# Side-chain substitutions in a nanobody directed at a Rap1a immunity protein domain

The target is a Rap1a immunity protein domain-containing protein from Betaproteobacteria, with the sequence: MRRLILALALLTSGVAVAADSSTFQLRNADDLVVACSVPQDHALYANATGFCHGLLVGAYSYYNATVSAENRFICTPTPVPTRAKVMNEFVAWAKSRPQYMNDPPLDALFRYLAETYPCRK

The starting binder is a nanobody (VHH), numbered sequentially along its chain: QVQLVETGGGLVQPGGSLKLSCAASGSRFTLAKTGWYRQAPGKQRELVATMVYDRPIKSEDSVKGRFTISRDNAKNTVYLQMNSLKPEDTAVYYCNAFRPLPPPEDYWGQGTQVTVSS

Predicted structure:
């Protein structure tokens, strides 16, 4: 019974690596990392990838529309990186930083963006 | 919702040191951009130092090498270590923080007095 995770029951151990429907609730930054790193052969790949890239676009578009110039701390480089490049590198960045995985998802994402795409003079 | 409280100000002799603290409360999101400003009597408020997350990004030329900004994420607190204090450093010191999401907001503390005199 404890190992009947195949069905719709979310029970134990070992399932935390694979995405399921609870992952898209984005309870923490770890859920975002999981959603953005779903392998291509996973049943949820298209959904997870679309969700991951949509979150980046939505969050950054809101930031660009609402954050004043004097408060900006993330600046888009030239040329503009692809969504896949940004989120794949975010996943790689996050895997070496477990201290951020219990943070809100967008805190972790924006920390990565600020480190990687800082505003220069 | 977010509140910033500065502590650590006071009276100190020239050449002395002080460490200012700015404790943040009430935010679900990490404060992304933080900084210290100061205002001397009859003068405009000026930037002292800023940082983005854990990275210091700018400090005013007159405090370079003497003042160091830092933060402790576990305590949600930002610090300003002030060494080799001069009478010209006398001012009210304000903590500033910016939360980018949602909604983007600037927060200011009420200030702490630093007085450098014999």
């Amino acid at each position: 019974m404890r190992r009947l995770i195949l069905a719709l029951a979310l029970l134990t151990s070992g399932v935390a690596v694979a995405a399921d429907s609870s992952t898209f609730q984005l309870r923490n930054a770890d859920d975002l990392v999981v959603a953005c790193s779903v392998p291509q052969d996973h049943a949820l790949y298209a959904n997870a990838t679309g969700f991951c890239h949509g979150l980046l676009v939505g969050a950054y578009s809101y930031y660009n529309a609402t954050v004043s110039a004097e408060n900006r701390f993330i600046c888009t480089p030239t040329p503009v990186p692809t969504r896949a490049k940004v989120m794949n590198e975010f996943v790689a960045w996050a895997k070496s930083r477990p201290q951020y995985m219990n943070d809100p998802p967008l805190d972790a994402l924006f920390r990565y963006l600020a480190e990687t795409y800082p505003c220069r003079k | 919702q977010v509140q910033l409280v500065e502590t650590g100000g006071g009276l100190v002799q020239p050449g002395g040191s002080l460490k200012l603290s700015c404790a943040a409360s009430g935010s679900r999101f990490t404060l992304a951009k933080t900084g210290w400003y100061r205002q001397a009597p009859g003068k405009q408020r000026e930037l002292v130092a800023t940082m983005v997350y854990d990275r210091p990004i700018k400090s005013e030329d007159s405090v370079k090498g003497r003042f160091t900004i830092s933060r402790d994420n576990a305590k949600n607190t930002v610090y300003l270590q002030m060494n080799s204090l001069k009478p010209e450093d006398t001012a009210v010191y304000y903590c500033n923080a910016f939360r980018p999401l949602p909604p983007p907001e600037d927060y200011w503390g009420q200030g702490t007095q630093v007085t450098v005199s014999s």

The site is largely helical. It includes the target's aromatic Tyr62, Tyr63, Phe73 and Phe110, the aliphatic Val67, Leu106 and Ala114, and the polar Glu70, Asn71, Asp107 and Arg111. The nanobody initially meets it with all three CDR loops. Every structure here is computed, and every gain, loss or preservation of binding is judged by calculation rather than measured. Each mutant is made from, and compared with, the best design so far, called the working design.

(1) Under F98I+P103G, the predicted affinity of the binder moves downward. In CDR3, Phe98 rests against the target's Val67, Asn71 and Phe73, while Pro103 only grazes Tyr62. Neither replacement keeps a steady contact, and the pose shifts, taking the binder's Tyr53 off Phe110 and Arg111. Isoleucine may be too short to replace the ring, although glycine could also loosen the loop.

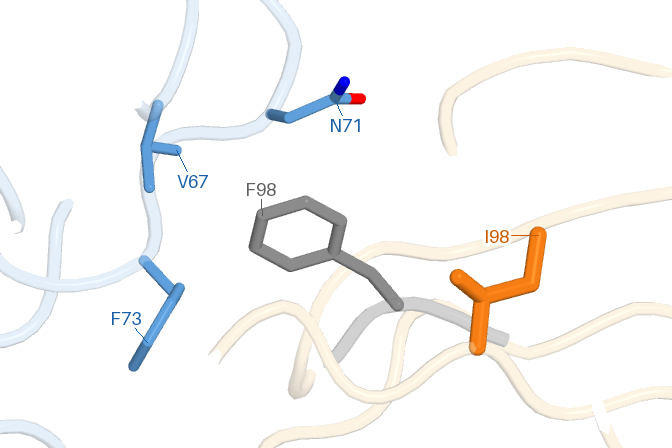
F98I beside the target's Val67, Asn71 and Phe73, with the old side chain gray, the new one orange and target residues blue. Throughout, dashed lines are the polar contacts of just the one model drawn; only those that persist from model to model count as bonds in the text.

(2) Y53V+P104Y, when placed in the working design, shifts predicted binding very unfavorably. Tyr53 in CDR2 normally lies against the target's Phe110, Arg111 and Ala114, and the binder's Pro104 in CDR3 against Thr66 and Val67. The mutant cannot be positioned with confidence, so its contacts are unknown. Losing a broad ring from one loop or exchanging a compact proline for a bulky residue in the other could each be responsible.

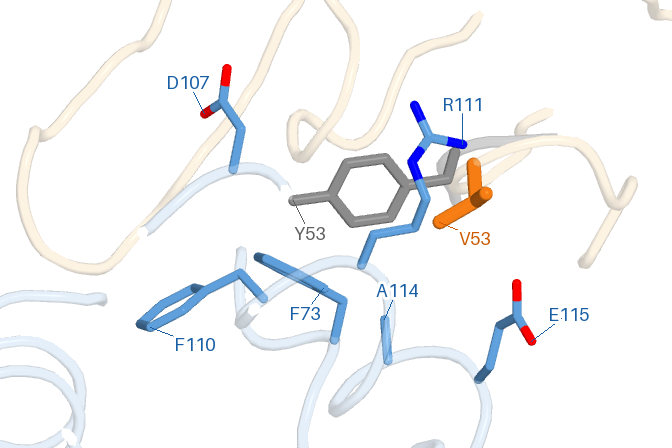
Y53V, laid onto the earlier design's pose, near the target's Phe110, Arg111 and Ala114.

(3) After K33H+L101E, computed binding deteriorates sharply. In the working design, Lys33 of CDR1 hydrogen-bonds to the backbone of the target's Glu70, and Leu101 of CDR3 sits on the target's Leu106 and Phe110. No reliable pose emerges for the mutant. A carboxylate is plausibly costly on that nonpolar patch, and histidine lacks the reach of lysine, but the two effects are not separated.

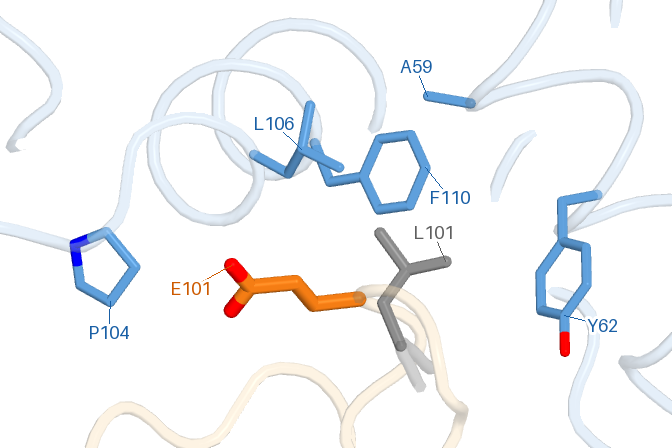
L101E with the target's Tyr62, Leu106 and Phe110.

(4) With F29I+A32L, the binder is predicted to rank alongside the working design. Both CDR1 positions lose their steady contacts, position 29 with the target's Pro104 and Asp107 and position 32 with Phe73, and the binder's Lys33 releases Glu70. Neighboring residues appear to compensate: Arg28 forms a salt bridge with the target's Asp103, the Thr30 backbone bonds to Arg111, and Leu31 settles against Asp107. The substitutions are not kept.

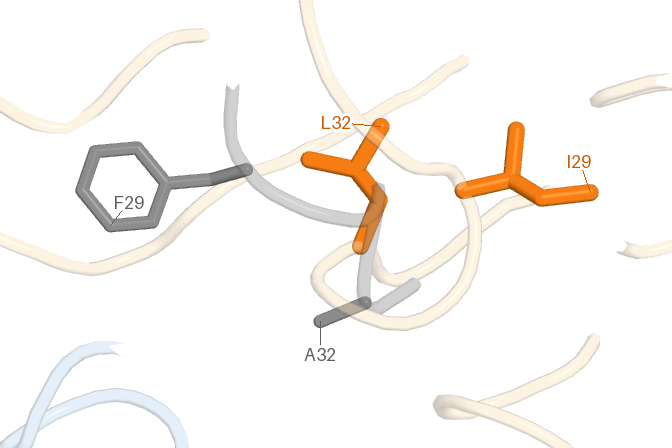
F29I+A32L, with the old binder laid onto the new pose and no target residue near enough to draw.

(5) The F29Y+P100L variant is predicted to be a better binder than the working design, and replaces it. Tyr29 retains the contacts of phenylalanine with the target's Pro104 and Asp107. In CDR3, proline at position 100 touches the target's Tyr63, Phe73 and Phe110, and leucine stays against Tyr63 and Phe110. A larger, more adaptable side chain may fit this aromatic cluster better, but no new contact accounts for the gain, and neither substitution is isolated.

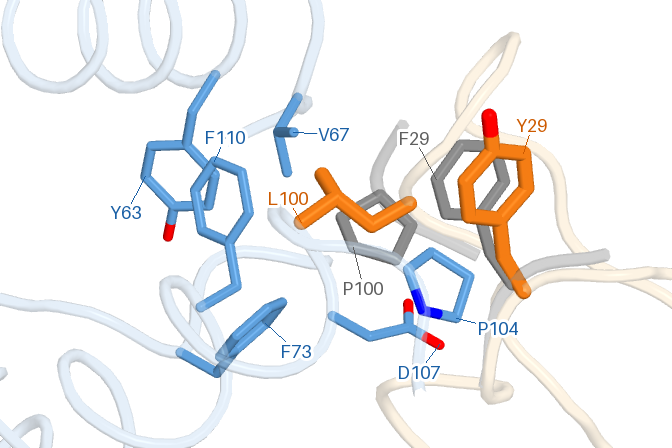
F29Y+P100L among the target's Tyr63, Phe73, Pro104, Asp107 and Phe110.

(6) Under V52L+P102L, the modelled affinity scarcely moves. Leu52 in CDR2 keeps the contact of valine with the target's Phe73 and extends to Ala114, while Leu102 in CDR3 leans on Tyr62, which proline only brushes. Both positions seem to have room for leucine, but the added contact brings no net benefit, and the working design stands.

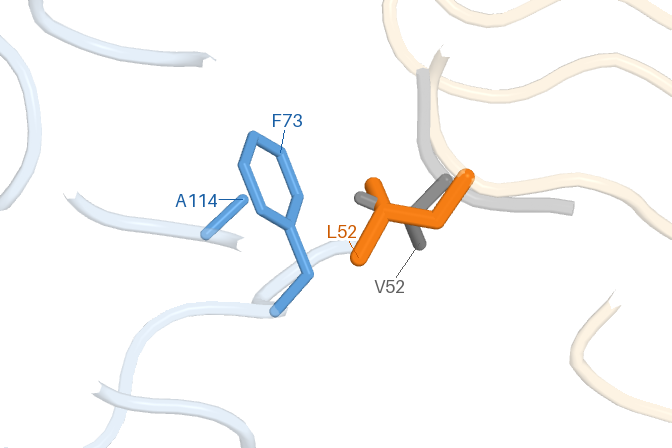
V52L beside the target's Phe73 and Ala114.

(7) Y53V+P103L leaves predicted binding about where it was, and is not adopted. Tyr53 spans the target's Phe73, Phe110, Arg111 and Ala114, whereas valine only skims the latter two. Position 103 remains marginal to Tyr62. Other contacts are redistributed, with the binder's Thr30 bonding to Arg111 and its Asp54 losing the target's Tyr100. The ring at position 53 is thus dispensable here, which casts suspicion on P104Y in mutant 2, although the backgrounds differ.

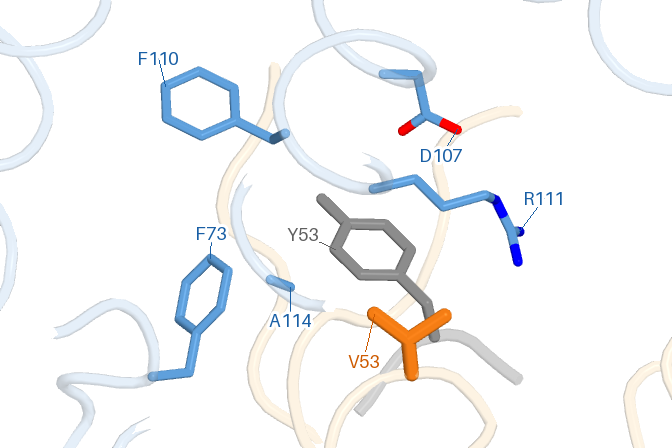
Y53V with the target's Phe73, Phe110, Arg111 and Ala114.

(8) After A32P+D106N, computed binding improves, and both substitutions enter the working design. Pro32 meets the target's Phe73 as alanine does, and Asn106 in CDR3 preserves the hydrogen bond of aspartate to the target's Asn71. Since the partners are unchanged, any explanation is indirect. Proline may stiffen CDR1 in a useful shape, and asparagine removes a negative charge that lies near the target's Glu70 in the starting model.

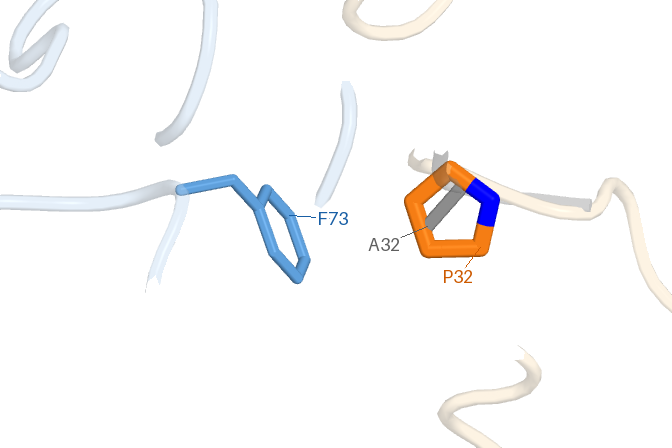
A32P beside the target's Phe73.

(9) With V52A+Y53R, the binder is expected to rank far below the working design. These adjacent CDR2 residues both rest on the target's Phe73, with Tyr53 also covering Phe110, Arg111 and Ala114, and the mutant has no dependable pose. Given that valine can be tolerated at position 53, a positive charge beside Arg111, or the shrinking of both nonpolar contacts with Phe73 at once, is a likelier cause than loss of the ring alone.

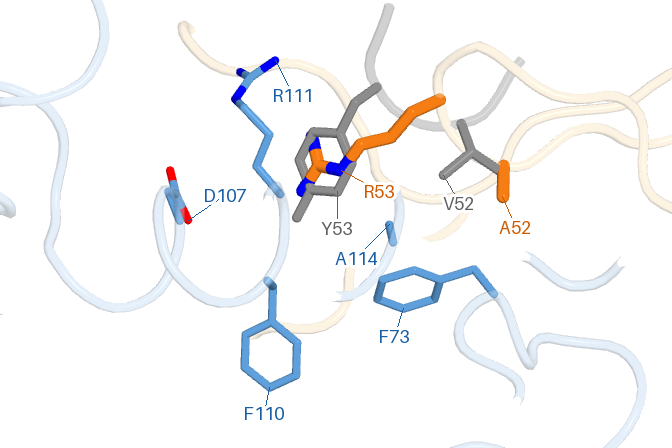
V52A+Y53R with the target's Phe73, Phe110, Arg111 and Ala114.

(10) The R28Y+P102R variant is modelled as a worse binder than the working design. Tyr28 in CDR1 makes fuller contact with the target's Pro104 than arginine does, and Arg102, like proline, hardly reaches Tyr62. However, the binder's Leu101 comes away from Phe110. Mutant 7 loses that contact without a net penalty, so the contacts explain this decline only in part.

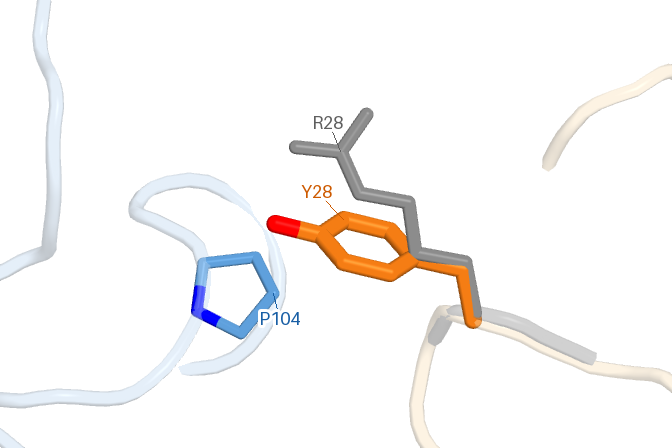
R28Y beside the target's Pro104.

(11) Under I57V+P103S, the predicted affinity moves upward, and this mutant becomes the working design. Position 57 in CDR2 has no steady target contact before or after, and Ser103 is as peripheral to Tyr62 as proline. The gains lie elsewhere: the backbone of the binder's Pro102 hydrogen-bonds to Tyr62 and Lys33 lies against Asn71, although Leu100 gives up a contact with Tyr62. Interrupting the run of prolines may let CDR3 adjust, but I57V could also contribute.

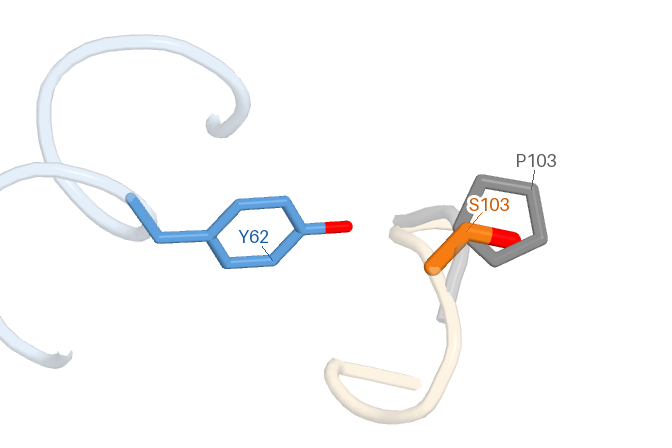
P103S near the target's Tyr62.

(12) T30V+F98S shifts computed binding very unfavorably. Thr30 in CDR1 bonds to the target's Asp107 through both backbone and side chain, and Phe98 covers Val67, Asn71 and Phe73. Neither valine nor serine holds a steady contact. The binder moves, parting its Pro32 from Phe73 and its Lys33 from the backbone of Glu70 and Asn71. As in mutant 1, removal of Phe98 accompanies a displaced pose, suggesting that this ring helps seat the nanobody.

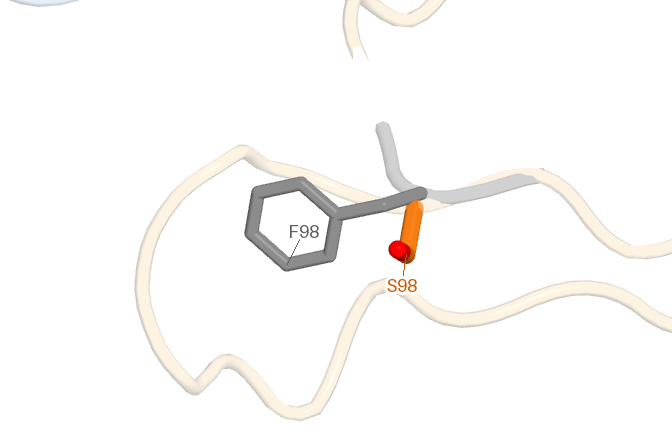
F98S, with the old binder laid onto the new pose and no target residue within drawing range.

(13) After Y29N+L101M, predicted binding remains comparable, and the working design is retained. Asn29 gives up the contact of tyrosine with the target's Pro104 but stays against Asp107 and adds a hydrogen bond to it. Met101 occupies the same patch as leucine, on the target's Leu106 and Phe110. Position 29 therefore seems not to need a ring, and methionine appears a fair nonpolar stand-in at position 101.

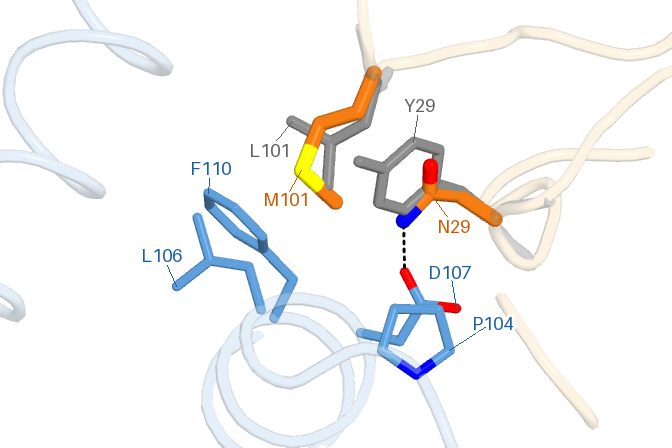
Y29N+L101M with the target's Pro104, Leu106, Asp107 and Phe110.

(14) With T30W+V52F, the binder is predicted to rank far below the working design. Trp30 keeps the backbone bond to the target's Asp107, loses the side-chain bond, and spreads over Phe73, Phe110, Arg111 and Ala114. Phe52 extends beyond Phe73 to Asn71 and Arg72. Meanwhile the binder's Lys33 and Tyr53 both lose Phe73, which suggests that the two large rings crowd out established contacts.

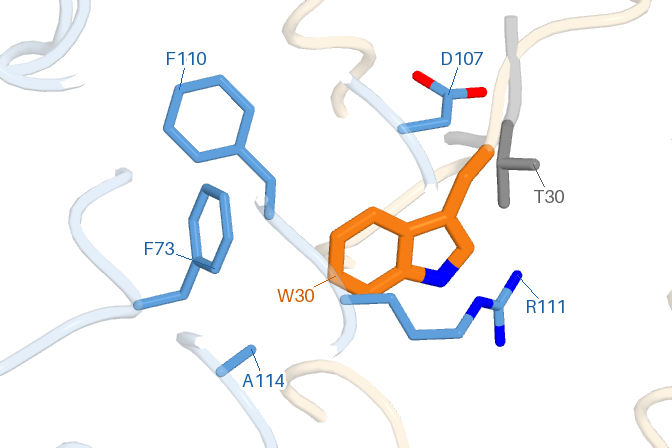
T30W among the target's Phe73, Asp107, Phe110, Arg111 and Ala114.

(15) The T30A+V57Y variant is computed to be about as good a binder as the working design, and is not carried forward. Ala30 lacks the hydroxyl of threonine but keeps the backbone bond to the target's Asp107 and sits against that residue. Tyr57 just reaches the target's Arg72, Phe73 and Cys119, where valine has no steady contact. The side-chain bond at position 30 appears expendable, at least in this pairing.

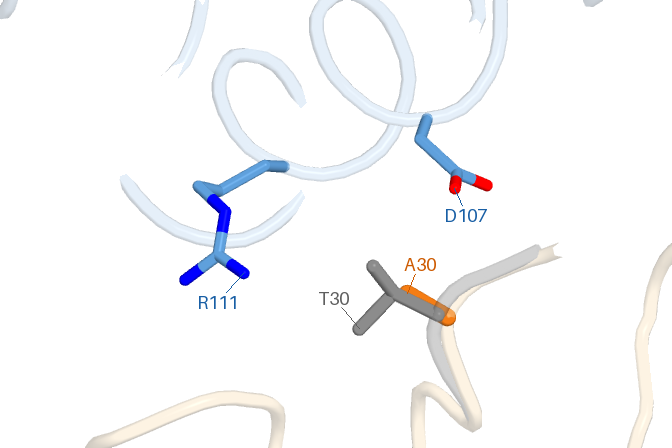
T30A beside the target's Asp107 and Arg111.

(16) Under P32T+P104T, the modelled affinity moves downward. Thr32 still meets the target's Phe73, and Thr104 stays on Thr66 while gaining a backbone hydrogen bond to Tyr62. Yet the binder's Tyr53 and Phe98 both lose Phe73, and Lys33 loses its bond to the Asn71 backbone. The prolines may matter mainly by shaping their loops so that other side chains converge on Phe73.

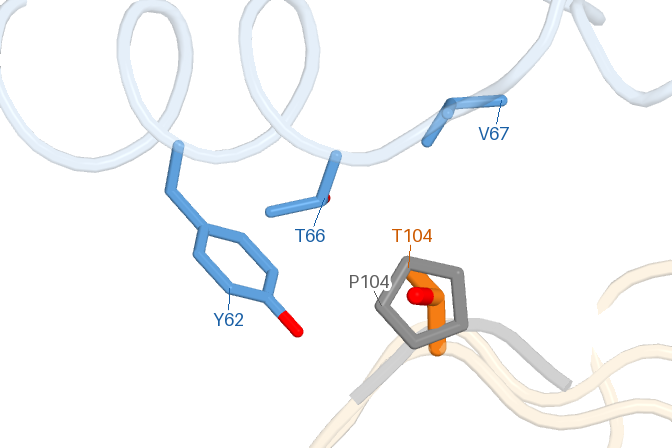
P104T with the target's Tyr62, Thr66 and Val67.

(17) P32G+D54P, when placed in the working design, shifts predicted binding very unfavorably. Gly32 keeps only a glancing contact with the target's Phe73. In CDR2, Asp54 supplies a salt bridge to Arg111 and a hydrogen bond to the target's Tyr100, and proline forfeits both, resting instead on Ala114 and Glu115. CDR1 also rearranges: Tyr29 and the Thr30 backbone leave Asp107, while Leu31 moves onto Phe73, Phe110 and Arg111. Lost charge pairing and a looser loop are both plausible causes.

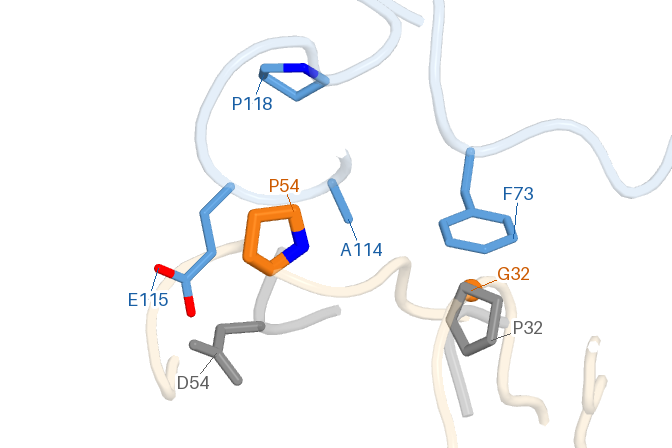
P32G+D54P, with the old binder laid onto the new pose, near the target's Phe73, Ala114, Glu115 and Pro118.

(18) After Y53N+L101W, computed binding deteriorates. Asn53 trades the broad coverage of tyrosine for contact with the target's Arg111 alone, including a hydrogen bond to its backbone. Trp101 adds the target's Ala59 and Tyr62 to the existing Leu106 and Phe110, but the binder's Thr30 loses both bonds to Asp107 and turns to Arg111. The indole may be too bulky to preserve the fit, or asparagine too polar for the surface vacated by tyrosine.

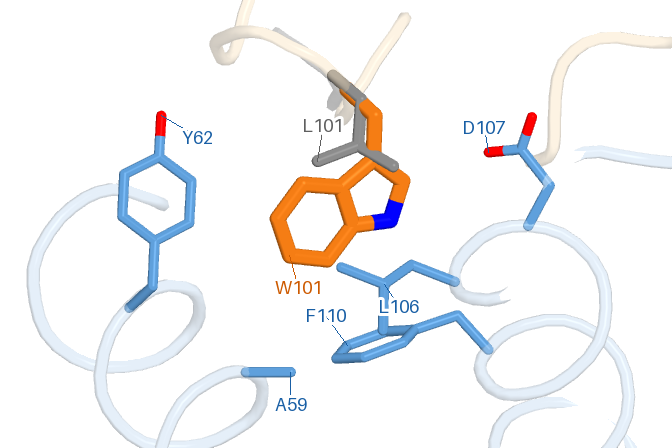
L101W among the target's Ala59, Tyr62, Leu106, Asp107 and Phe110.

(19) With L100V+P102G, the binder is expected to rank below the working design. Val100 keeps the target's Phe73 and Phe110 but exchanges Tyr63 for Val67, and Gly102 loses the backbone hydrogen bond to Tyr62. The binder's Lys33 also withdraws from Asn71, and Tyr53 from Phe73. A shorter side chain and a more flexible backbone probably hold CDR3 less well against the target's tyrosines.

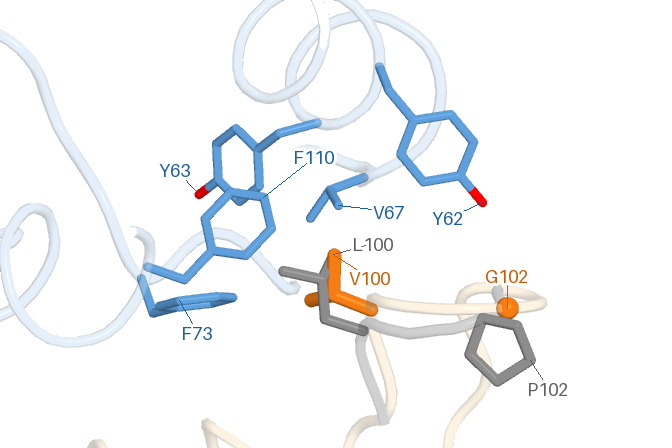
L100V+P102G with the target's Tyr62, Tyr63, Val67, Phe73 and Phe110.

The best design overall is mutant 11, which carries F29Y+A32P+I57V+P100L+P103S+D106N. It has a confidently modelled interface and is predicted to bind far better than the starting nanobody.

Its sequence is: QVQLVETGGGLVQPGGSLKLSCAASGSRYTLPKTGWYRQAPGKQRELVATMVYDRPVKSEDSVKGRFTISRDNAKNTVYLQMNSLKPEDTAVYYCNAFRLLPSPENYWGQGTQVTVSS

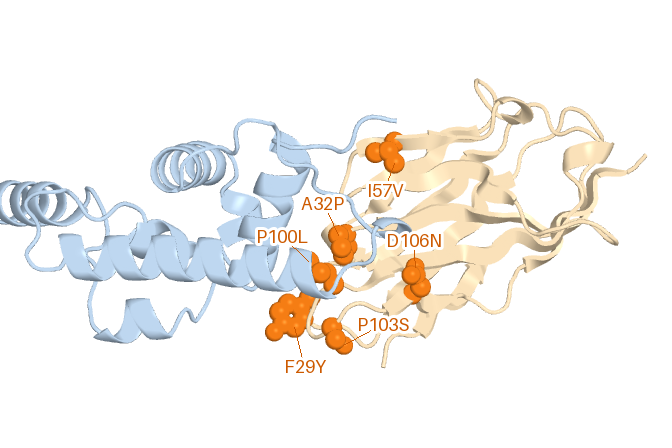
The whole final complex, with the target pale blue, the binder pale orange and side chains that differ from the start as orange spheres.

Because all substitutions come in pairs, the preferences of single positions remain inferences. The predictions favor a nonpolar core on the target's aromatic residues. In the binder, this means phenylalanine at 98 against Val67 and Phe73, leucine at 100 against Tyr63 and Phe110, leucine or methionine at 101, and valine or leucine at 52. Tyrosine at 53 gives broad coverage, although valine can be tolerated.

Around that core, the predictions favor keeping the binder's Asp54 opposite Arg111, Lys33 at the backbone of Glu70 and Asn71, a small residue at 30 beside Asp107, and neutral asparagine at 106 against Asn71. Proline at binder positions 32 and 104, with proline and serine at 102 and 103, appears to give suitable loop shapes, while positions 29 and 57 are permissive. The models argue against shrinking Phe98, placing a negative charge at 101 or a positive one at 53, introducing glycine at 32, 102 or 103, and adding large rings at 30, 52, 101 or 104, since extra contacts can come at the expense of those already holding the interface.